# Fitting a nanobody to a HypC/HybG/HupF chaperone

How does a binder cover greasy side chains when charged groups and backbone hydrogen-bonding sites lie right beside them? Burying hydrocarbon is favorable, but taking water from a polar group is costly unless a new partner replaces it. That is the problem posed by this site on a bacterial HypC/HybG/HupF family hydrogenase formation chaperone.

Target sequence: MCLSIPSKITKIDKENNIATVDTMGVERQASLELVDQAVEVGDYVLIHIGFAMNKINEEDALASLEVYKEIIEKMEEDERRQAILEDEACPNKA

Starting nanobody, 126 residues: DVQLVESGGGLVQAGGSLRLSCAASGFTFTPPYEYWGRQAPGKGREWVSGIDTRSGSTAYASSVKGRFTISRDNAKNTLYLQMNNLKPEDTALYYCVKSKSDDYGSFSWYPDSFYWGQGTQVTVSS

Backbone model:
């Protein structure tokens, strides 16, 4: 299942060009090497193959997260985590 | 003992093509992500392309998109980079990079999270 779930930047390591992101409670890292816009803490991005690819505006990100919240909340914890991780692996998400 | 050995580099005229290979040995698992990187003289390392070894999804730096194609031969455990329409600015040492992680959940971008190849030189003359 391919869910295009926005991820919020919570920290930036500028020296290594790495962001820490939160995706509905799942924390991990994304490389900022391929994103085509400047980003900062609090921004929302889509992630593909470990890279942040696209910055999206907060209004659209929050609207999308509200839709996914209901879908994801009905899943068991392991299923929820897997769905979030698989969303990053989907083709052509950037 | 993990080893990554690149080959296929060389001197080529602008507009030409090269195919790089990265042979891997010593892995007891297939990393979720595999990449090509490059380093031009006097410059920092940059990421060129990546592939998800499970789904086959790919990503590219904007400077190479449409010209380079990453691919993988699962039977040979070999990663490839087909480079077409080469430009002088593509001149660099090209190296393959494989995650030390055995699944998506353990994946990390911190510097020690990867195995690095020694690299193969690509030189594009004008």
């Amino acid at each position: 299942m391919c869910l295009s779930i926005p991820s919020k930047i919570t920290k930036i390591d500028k020296e290594n060009n790495i962001a820490t992101v939160d995706t509905m409670g799942v924390e991990r890292q994304a490389s900022l090497e391929l994103v085509d816009q400047a980003v900062e803490v609090g921004d929302y991005v889509l992630i593909h193959i470990g890279f942040a690819m696209n910055k999206i505006n907060e209004e659209d990100a929050l609207a999308s997260l509200e839709v996914y919240k209901e879908i994801i909340e009905k899943m068991e914890e392991d299923e929820r985590r897997q769905a979030i991780l698989e969303d990053e692996a989907c083709p052509n998400k950037a | 003992d993990v080893q990554l050995v690149e080959s296929g580099g060389g001197l080529v005229q602008a507009g030409g093509s090269l195919r790089l290979s990265c042979a891997a040995s010593g892995f007891t698992f297939t990393p979720p992500y595999e990449y090509w990187g490059r380093q031009a003289p006097g410059k920092g390392r940059e990421w060129v392309s990546g592939i998800d070894t499970r789904s086959g999804s790919t990503a590219y730096a904007s400077s190479v998109k449409g010209r380079f194609t990453i691919s993988r031969d699962n039977a040979k455990n070999t990663l490839y980079l087909q480079m077409n329409n080469l430009k002088p600015e593509d001149t660099a040492l090209y190296y393959c990079v494989k995650s030390k992680s055995d699944d998506y959940g353990s994946f990390s971008w911190y510097p020690d999270s990867f195995y690095w190849g020694q690299g193969t030189q690509v030189t594009v003359s004008s």

All structures and binding changes here are computational predictions, not experimental observations. Numbering runs sequentially along each chain, without an antibody scheme. Every change is made in the binder, and each variant is built from and compared with the template, the best design so far.

## 1. Y33->L

What Y33->L does, basically, is reduce predicted binding. In CDR1, the first antigen-binding loop, both tyrosine and leucine rest against target I49. Since the contact survives, the loss has no obvious explanation, though a flat ring may fit better. The template keeps Y33.

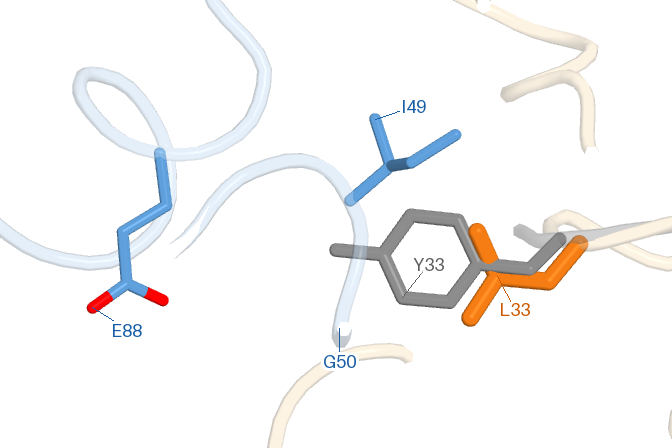
Y33->L beside target I49, G50 and E88, with the old side chain gray, the new one orange and target residues blue. Only one of the repeated predictions is pictured each time, with dashes for its possible hydrogen bonds; some don't hold up in repeat predictions, and the text doesn't count them.

## 2. G50->R

G50->R in the binder's CDR2 greatly weakens modelled binding. Glycine only grazes target I49, and with arginine the complex cannot be placed reliably. A plausible cause is a bulky, unpaired charge next to hydrophobic surface. The change is dropped.

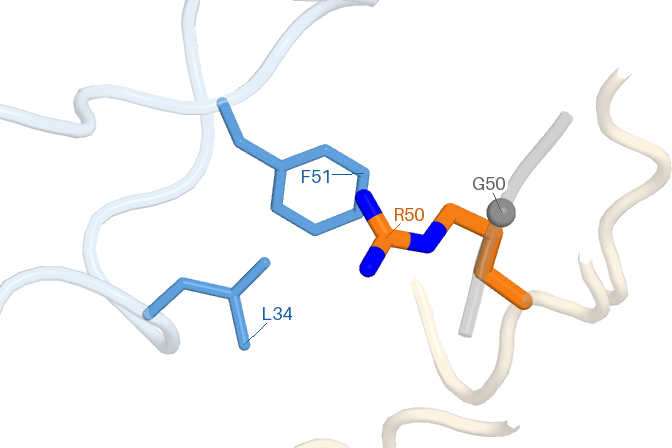
Binder G50->R with target L34 and F51.

## 3. W109->F

Versus the template, the W109->F variant is predicted to be the weaker binder. This CDR3 tryptophan lies against target I18, Q29, A30, S31, G50 and F51. It also makes a backbone hydrogen bond with target Q29 and bonds to the backbone of target G50.

Phenylalanine preserves most of the packing but loses the hydrogen bonds. Its smaller ring has no NH donor, which suggests that aromatic character alone is insufficient. W109 stays.

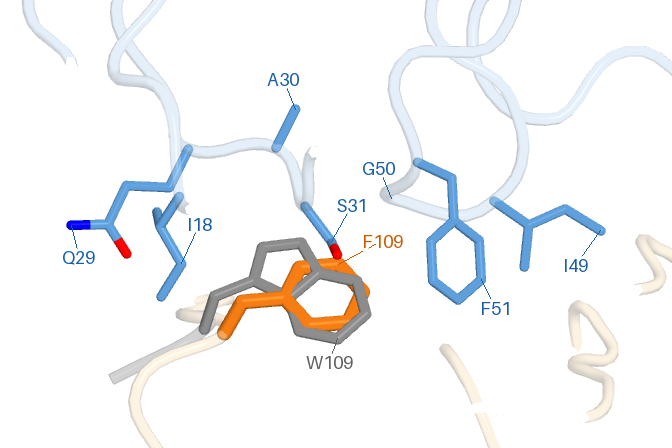
W109->F among target I18, Q29, A30, S31, G50 and F51.

## 4. Y33->M, Y35->V and W109->Y

Introducing Y33->M, Y35->V and W109->Y lowers computed affinity. In CDR1, M33 still meets target I49 and V35 still meets target F51, but Y35's hydrogen bond to the target I49 backbone disappears. Y109 covers less of the target and lacks tryptophan's hydrogen bonds.

The binder also shifts, gaining a salt bridge from framework R45 to target E33 while losing T58's backbone bond to target H48. No single change can be blamed, and none is kept.

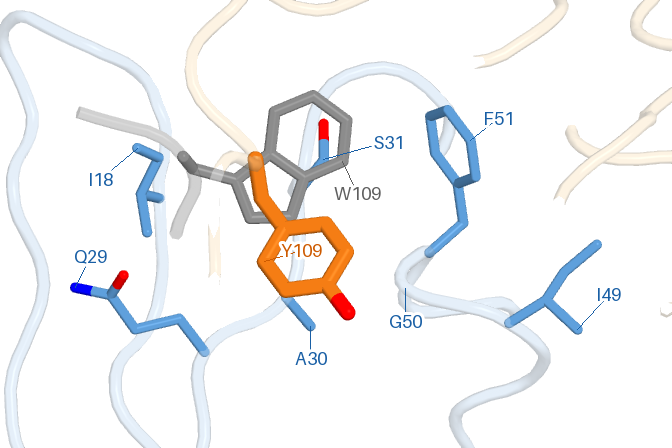
W109->Y with target I18, Q29, A30, G50 and F51.

## 5. Y35->E, I51->N and S55->D

What Y35->E, I51->N and S55->D do together is sharply reduce expected binding. No dependable bound arrangement emerges. In the template, Y35 touches target F51, while in CDR2, I51 skims target I49 and S55 bonds to the backbone of target A89. Carboxylates may suit these surroundings poorly, but the effects cannot be separated. The template stands.

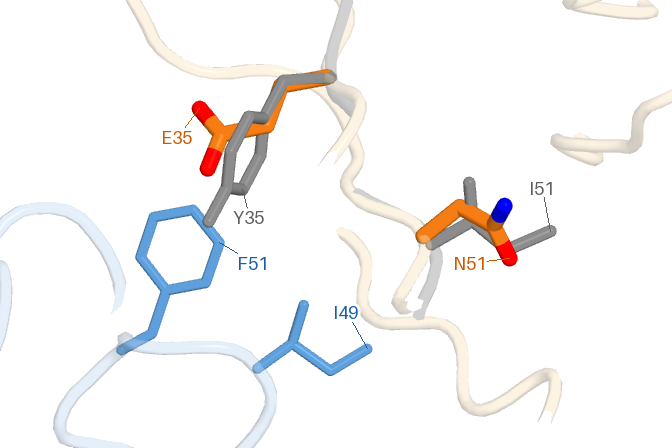
Y35->E and I51->N near target I49 and F51, with the variant laid onto the template's pose.

## 6. S57->G

S57->G in CDR2 weakens predicted binding. Serine makes only glancing contact around target H48, I49 and A89 to P91, and glycine's contacts are similarly faint. They do not explain the loss, although added loop flexibility might contribute. S57 is retained.

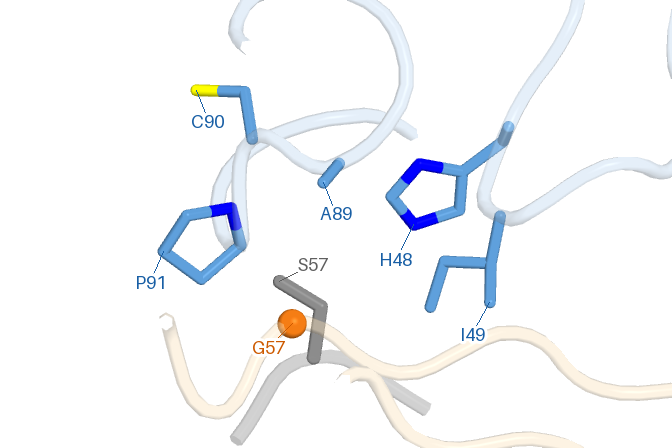
S57->G beside target H48, I49, A89, C90 and P91.

## 7. P32->I, Y35->L and G105->L

Versus the template, the variant with P32->I, Y35->L and G105->L is predicted to be the stronger binder. In CDR3, G105's backbone hydrogen bond to target R81 gives way to leucine packing against target R81 and L85. L35 keeps contact with target F51 but loses the bond to target I49, and position 32 has no lasting contact before or after. Binder S57 also gains contact with target P91.

Covering the helix's hydrocarbon surface is a plausible benefit, though no change is isolated. All three enter the template.

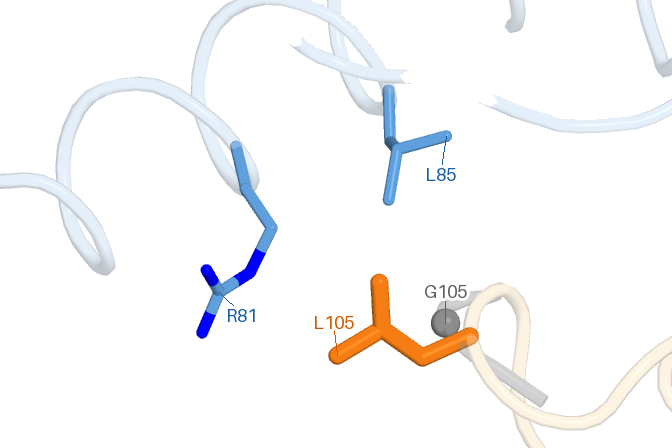
G105->L with target R81 and L85.

## 8. T58->Q

Introducing T58->Q keeps computed affinity about the same. Either CDR2 residue makes the backbone hydrogen bond with target H48, and a main-chain interaction can plausibly tolerate this exchange of side chains. The template keeps T58.

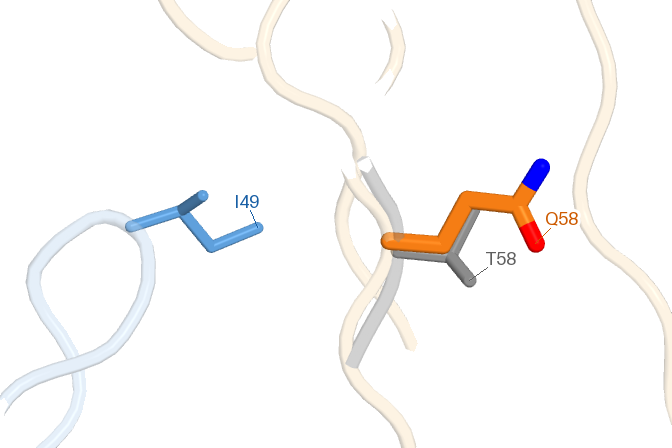
T58->Q near target I49.

## 9. S57->G

What S57->G does on the present template is leave predicted binding roughly as it was. Here serine bonds to the backbone of target A89 and leans on target P91, and glycine gives up both interactions. The contacts do not explain why this is tolerated when variant 6 suffers, but the comparison warns that a change's effect can depend on its background. S57 remains.

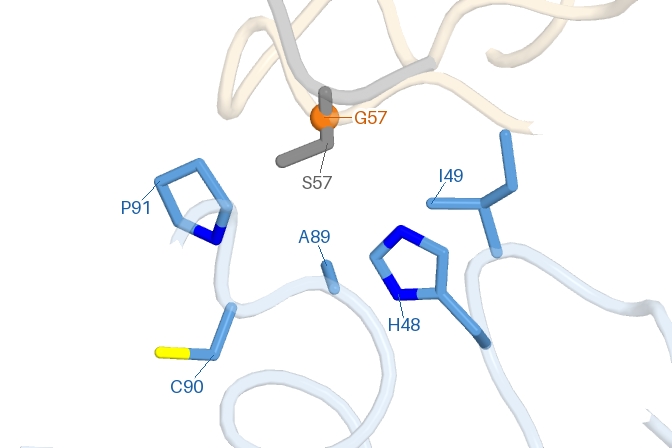
S57->G with target H48, I49, A89, C90 and P91.

## 10. S57->K

S57->K in the binder leaves modelled binding about as is. Lysine trades serine's contacts for packing against target H48 and E88, a salt bridge to that glutamate and a hydrogen bond to the target E86 backbone. Meanwhile, binder S55 loses its bond to target A89. These losses, plus the cost of ordering and dehydrating lysine, may cancel the gains. The change is not adopted.

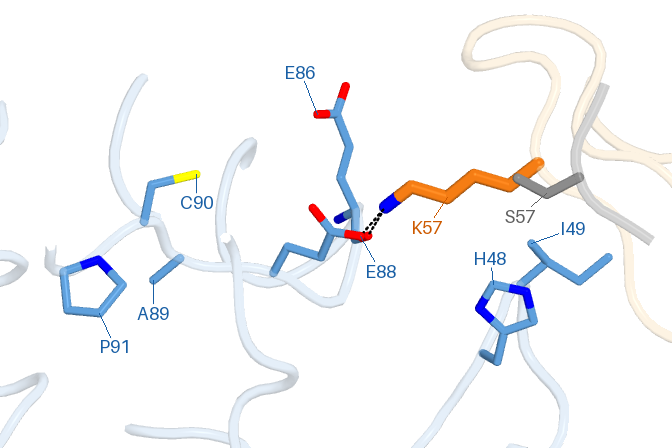
S57->K among target H48, E86, E88, A89 and P91.

## 11. S108->D

Versus the template, the S108->D variant is expected to bind about equally well. The CDR3 serine hydrogen-bonds to target Q29, whereas aspartate hardly reaches it. That bond seems to add little, perhaps because water can replace it. S108 stays.

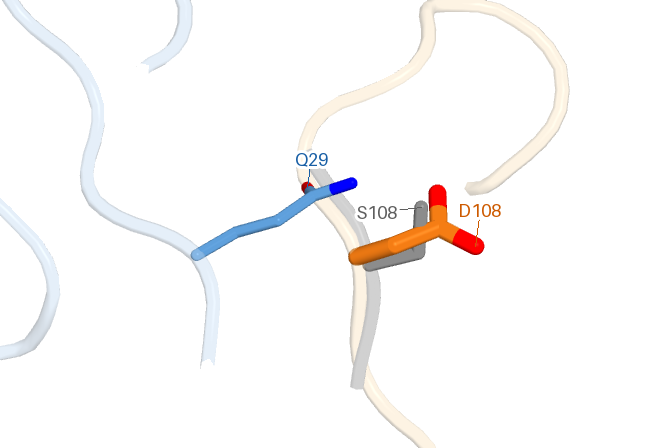
S108->D beside target Q29.

## 12. L105->W

Introducing L105->W raises predicted affinity. Tryptophan keeps leucine's contacts with target R81 and L85 and extends to target V26 and R28, spanning helix and strand. Its broad ring probably suits both the aliphatic residues and the arginines, whose long side chains offer packing surface as well as charge.

The gain comes even though binder S55 loses its bond to target A89 and S57 its packing with target P91. W105 joins the template.

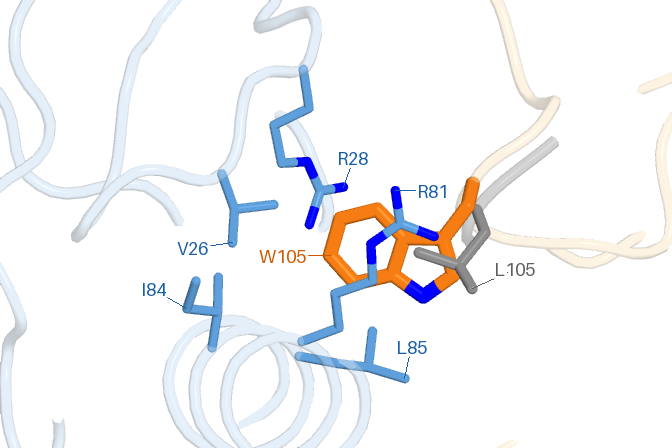
L105->W with target V26, R28, R81, I84 and L85.

## 13. D52->Q, A59->N and S108->Y

What D52->Q, A59->N and S108->Y do is cut computed binding severely. The variant has no trustworthy position on the target. In the template's CDR2, D52 sits against target I49 and A59 against target I49 and F51, while S108 in CDR3 only brushes target Q29. A polar amide at 59 may disturb hydrophobic packing, but any of the changes could contribute. All are discarded.

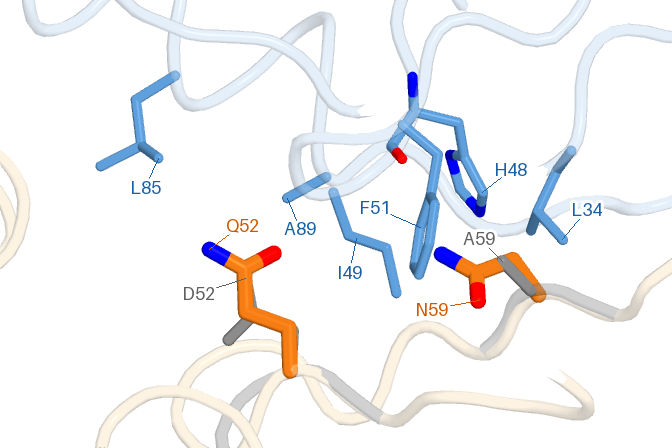
A59->N and D52->Q near target H48, I49, F51 and A89, with the variant superimposed on the template's pose.

## 14. A59->Y

A59->Y in the binder greatly weakens predicted binding. Tyrosine retains alanine's neighbors, target I49 and F51, and adds target L34, H48 and M53. Touching more residues need not mean fitting better: the ring may crowd a space suited to a methyl group. A59 is kept.

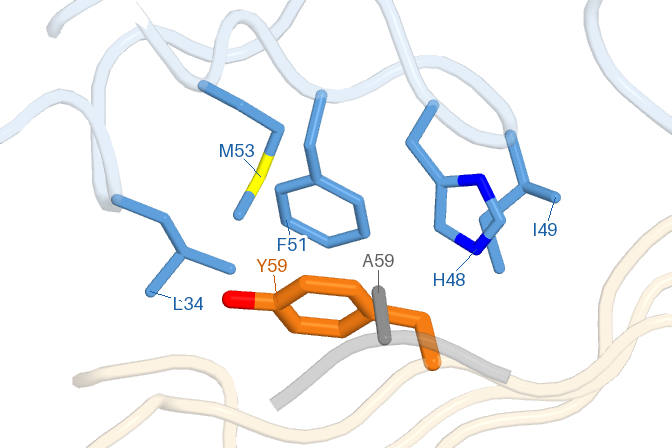
A59->Y among target L34, H48, I49, F51 and M53.

## 15. S55->M

Versus the template, the S55->M variant is modelled as a comparable binder. Serine now scarcely meets target A89, while methionine lies against target L85 and A89. The added burial may only repay the cost of restraining a flexible side chain. The template is unchanged.

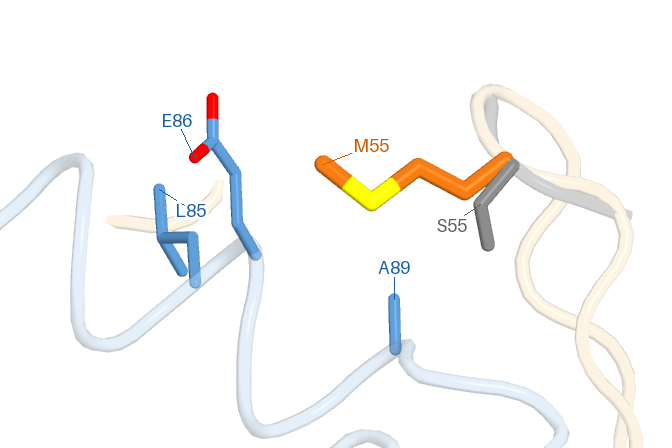
S55->M beside target L85, E86 and A89.

## 16. S57->I, T58->W and Y110->H

Introducing S57->I, T58->W and Y110->H lowers expected affinity drastically, leaving no credible model of the complex. In the template, S57 and T58 hydrogen-bond with target A89 and H48, respectively. Y110 in CDR3 bonds to target D13 and covers target N16, I18 and Q29. Crowding in CDR2 and histidine's shorter reach are both possible causes. None of the changes is carried forward.

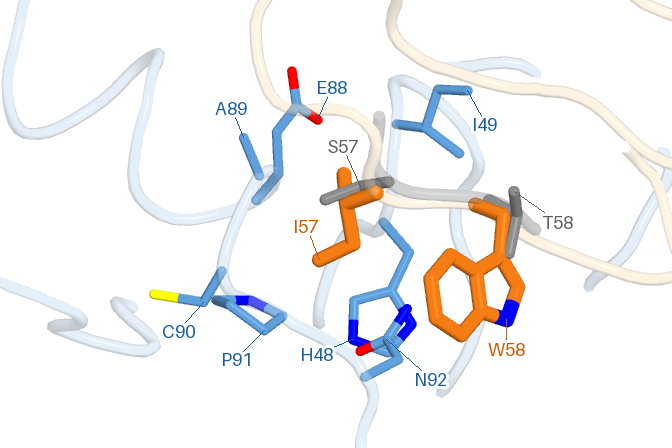
S57->I and T58->W with target H48, I49, E88, A89 and P91.

## 17. G50->M

What G50->M does, basically, is boost predicted binding. Where glycine barely reaches target I49, methionine settles against both I49 and F51 of the target. Binder L35 loses contact with that phenylalanine, W105 gains target I84, and framework W47 adds a backbone hydrogen bond with target E33.

A flexible, nonpolar chain probably fills a gap. This suggests that arginine's trouble in variant 2 involves charge and not merely size, although that template also has the bulkier Y35. M50 enters the template.

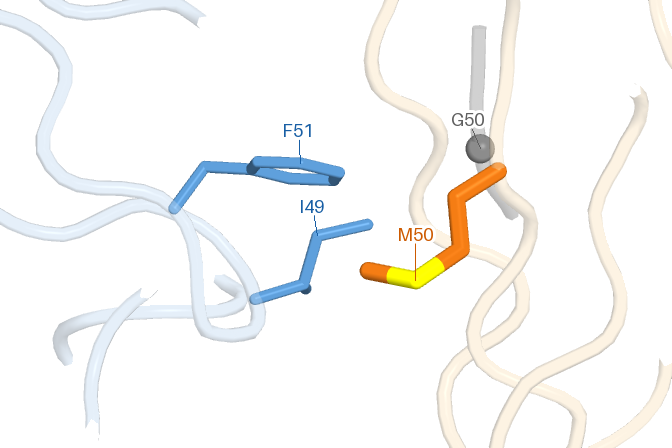
Binder G50->M with target I49 and F51.

## 18. W109->D

W109->D in the binder severely weakens modelled binding, and no reliable complex results. A short, charged aspartate presumably replaces neither tryptophan's broad packing nor its hydrogen bond to the target G50 backbone. W109 stays.

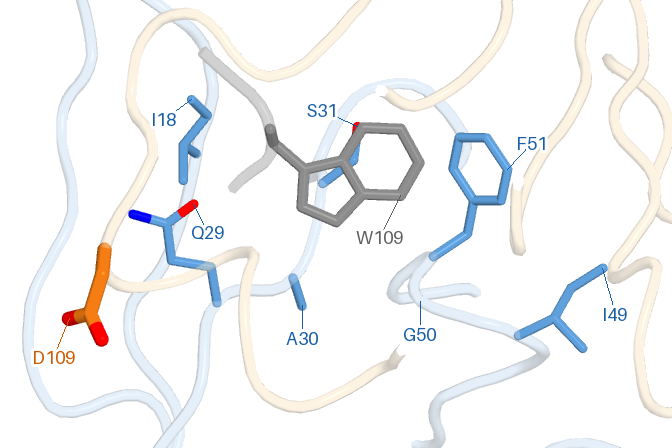
W109->D near target I18, Q29, G50 and F51, with the variant laid onto the template's pose.

## What this target asks of a binder

The best design is variant 17, which carries P32->I, Y35->L, G50->M and G105->W. It is predicted to bind far better than the starting nanobody, and its interface is modelled with confidence.

Final sequence: DVQLVESGGGLVQAGGSLRLSCAASGFTFTPIYELWGRQAPGKGREWVSMIDTRSGSTAYASSVKGRFTISRDNAKNTLYLQMNNLKPEDTALYYCVKSKSDDYWSFSWYPDSFYWGQGTQVTVSS

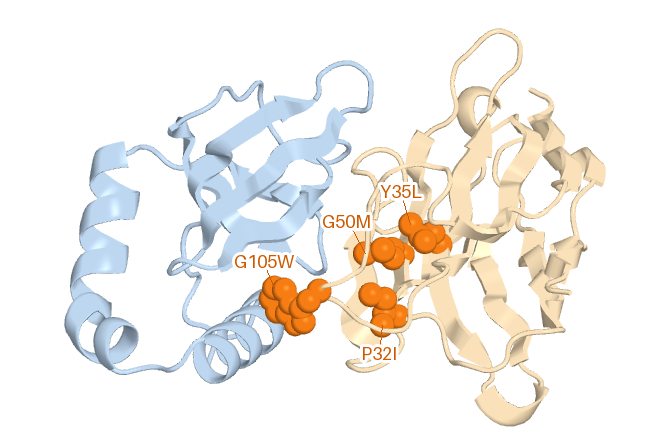
The whole final complex, with the target pale blue, the binder pale orange and side chains that differ from the start as orange spheres.

The predictions favor two tryptophans in the binder's CDR3. W109 combines broad packing with hydrogen bonding, and even phenylalanine falls short there. W105 outperforms leucine across target V26, R28 and the helix bearing R81, I84 and L85. Binder Y104 and Y110 extend this surface, though neither is tested alone.

Around target I49 and F51, the predictions favor hydrophobic packing matched to the available room: tyrosine over leucine at binder position 33, methionine at 50 and a small alanine at 59. Binder positions 55, 57, 58 and 108 tolerate some single changes without benefit, even when a salt bridge forms.

The changes to avoid, by these predictions, are arginine at binder position 50, a large ring at 59 and loss of the indole at 109. The combinations that put new polar groups beside the hydrophobic patch also fare badly, as does extra bulk at 57 and 58 together with histidine at 110.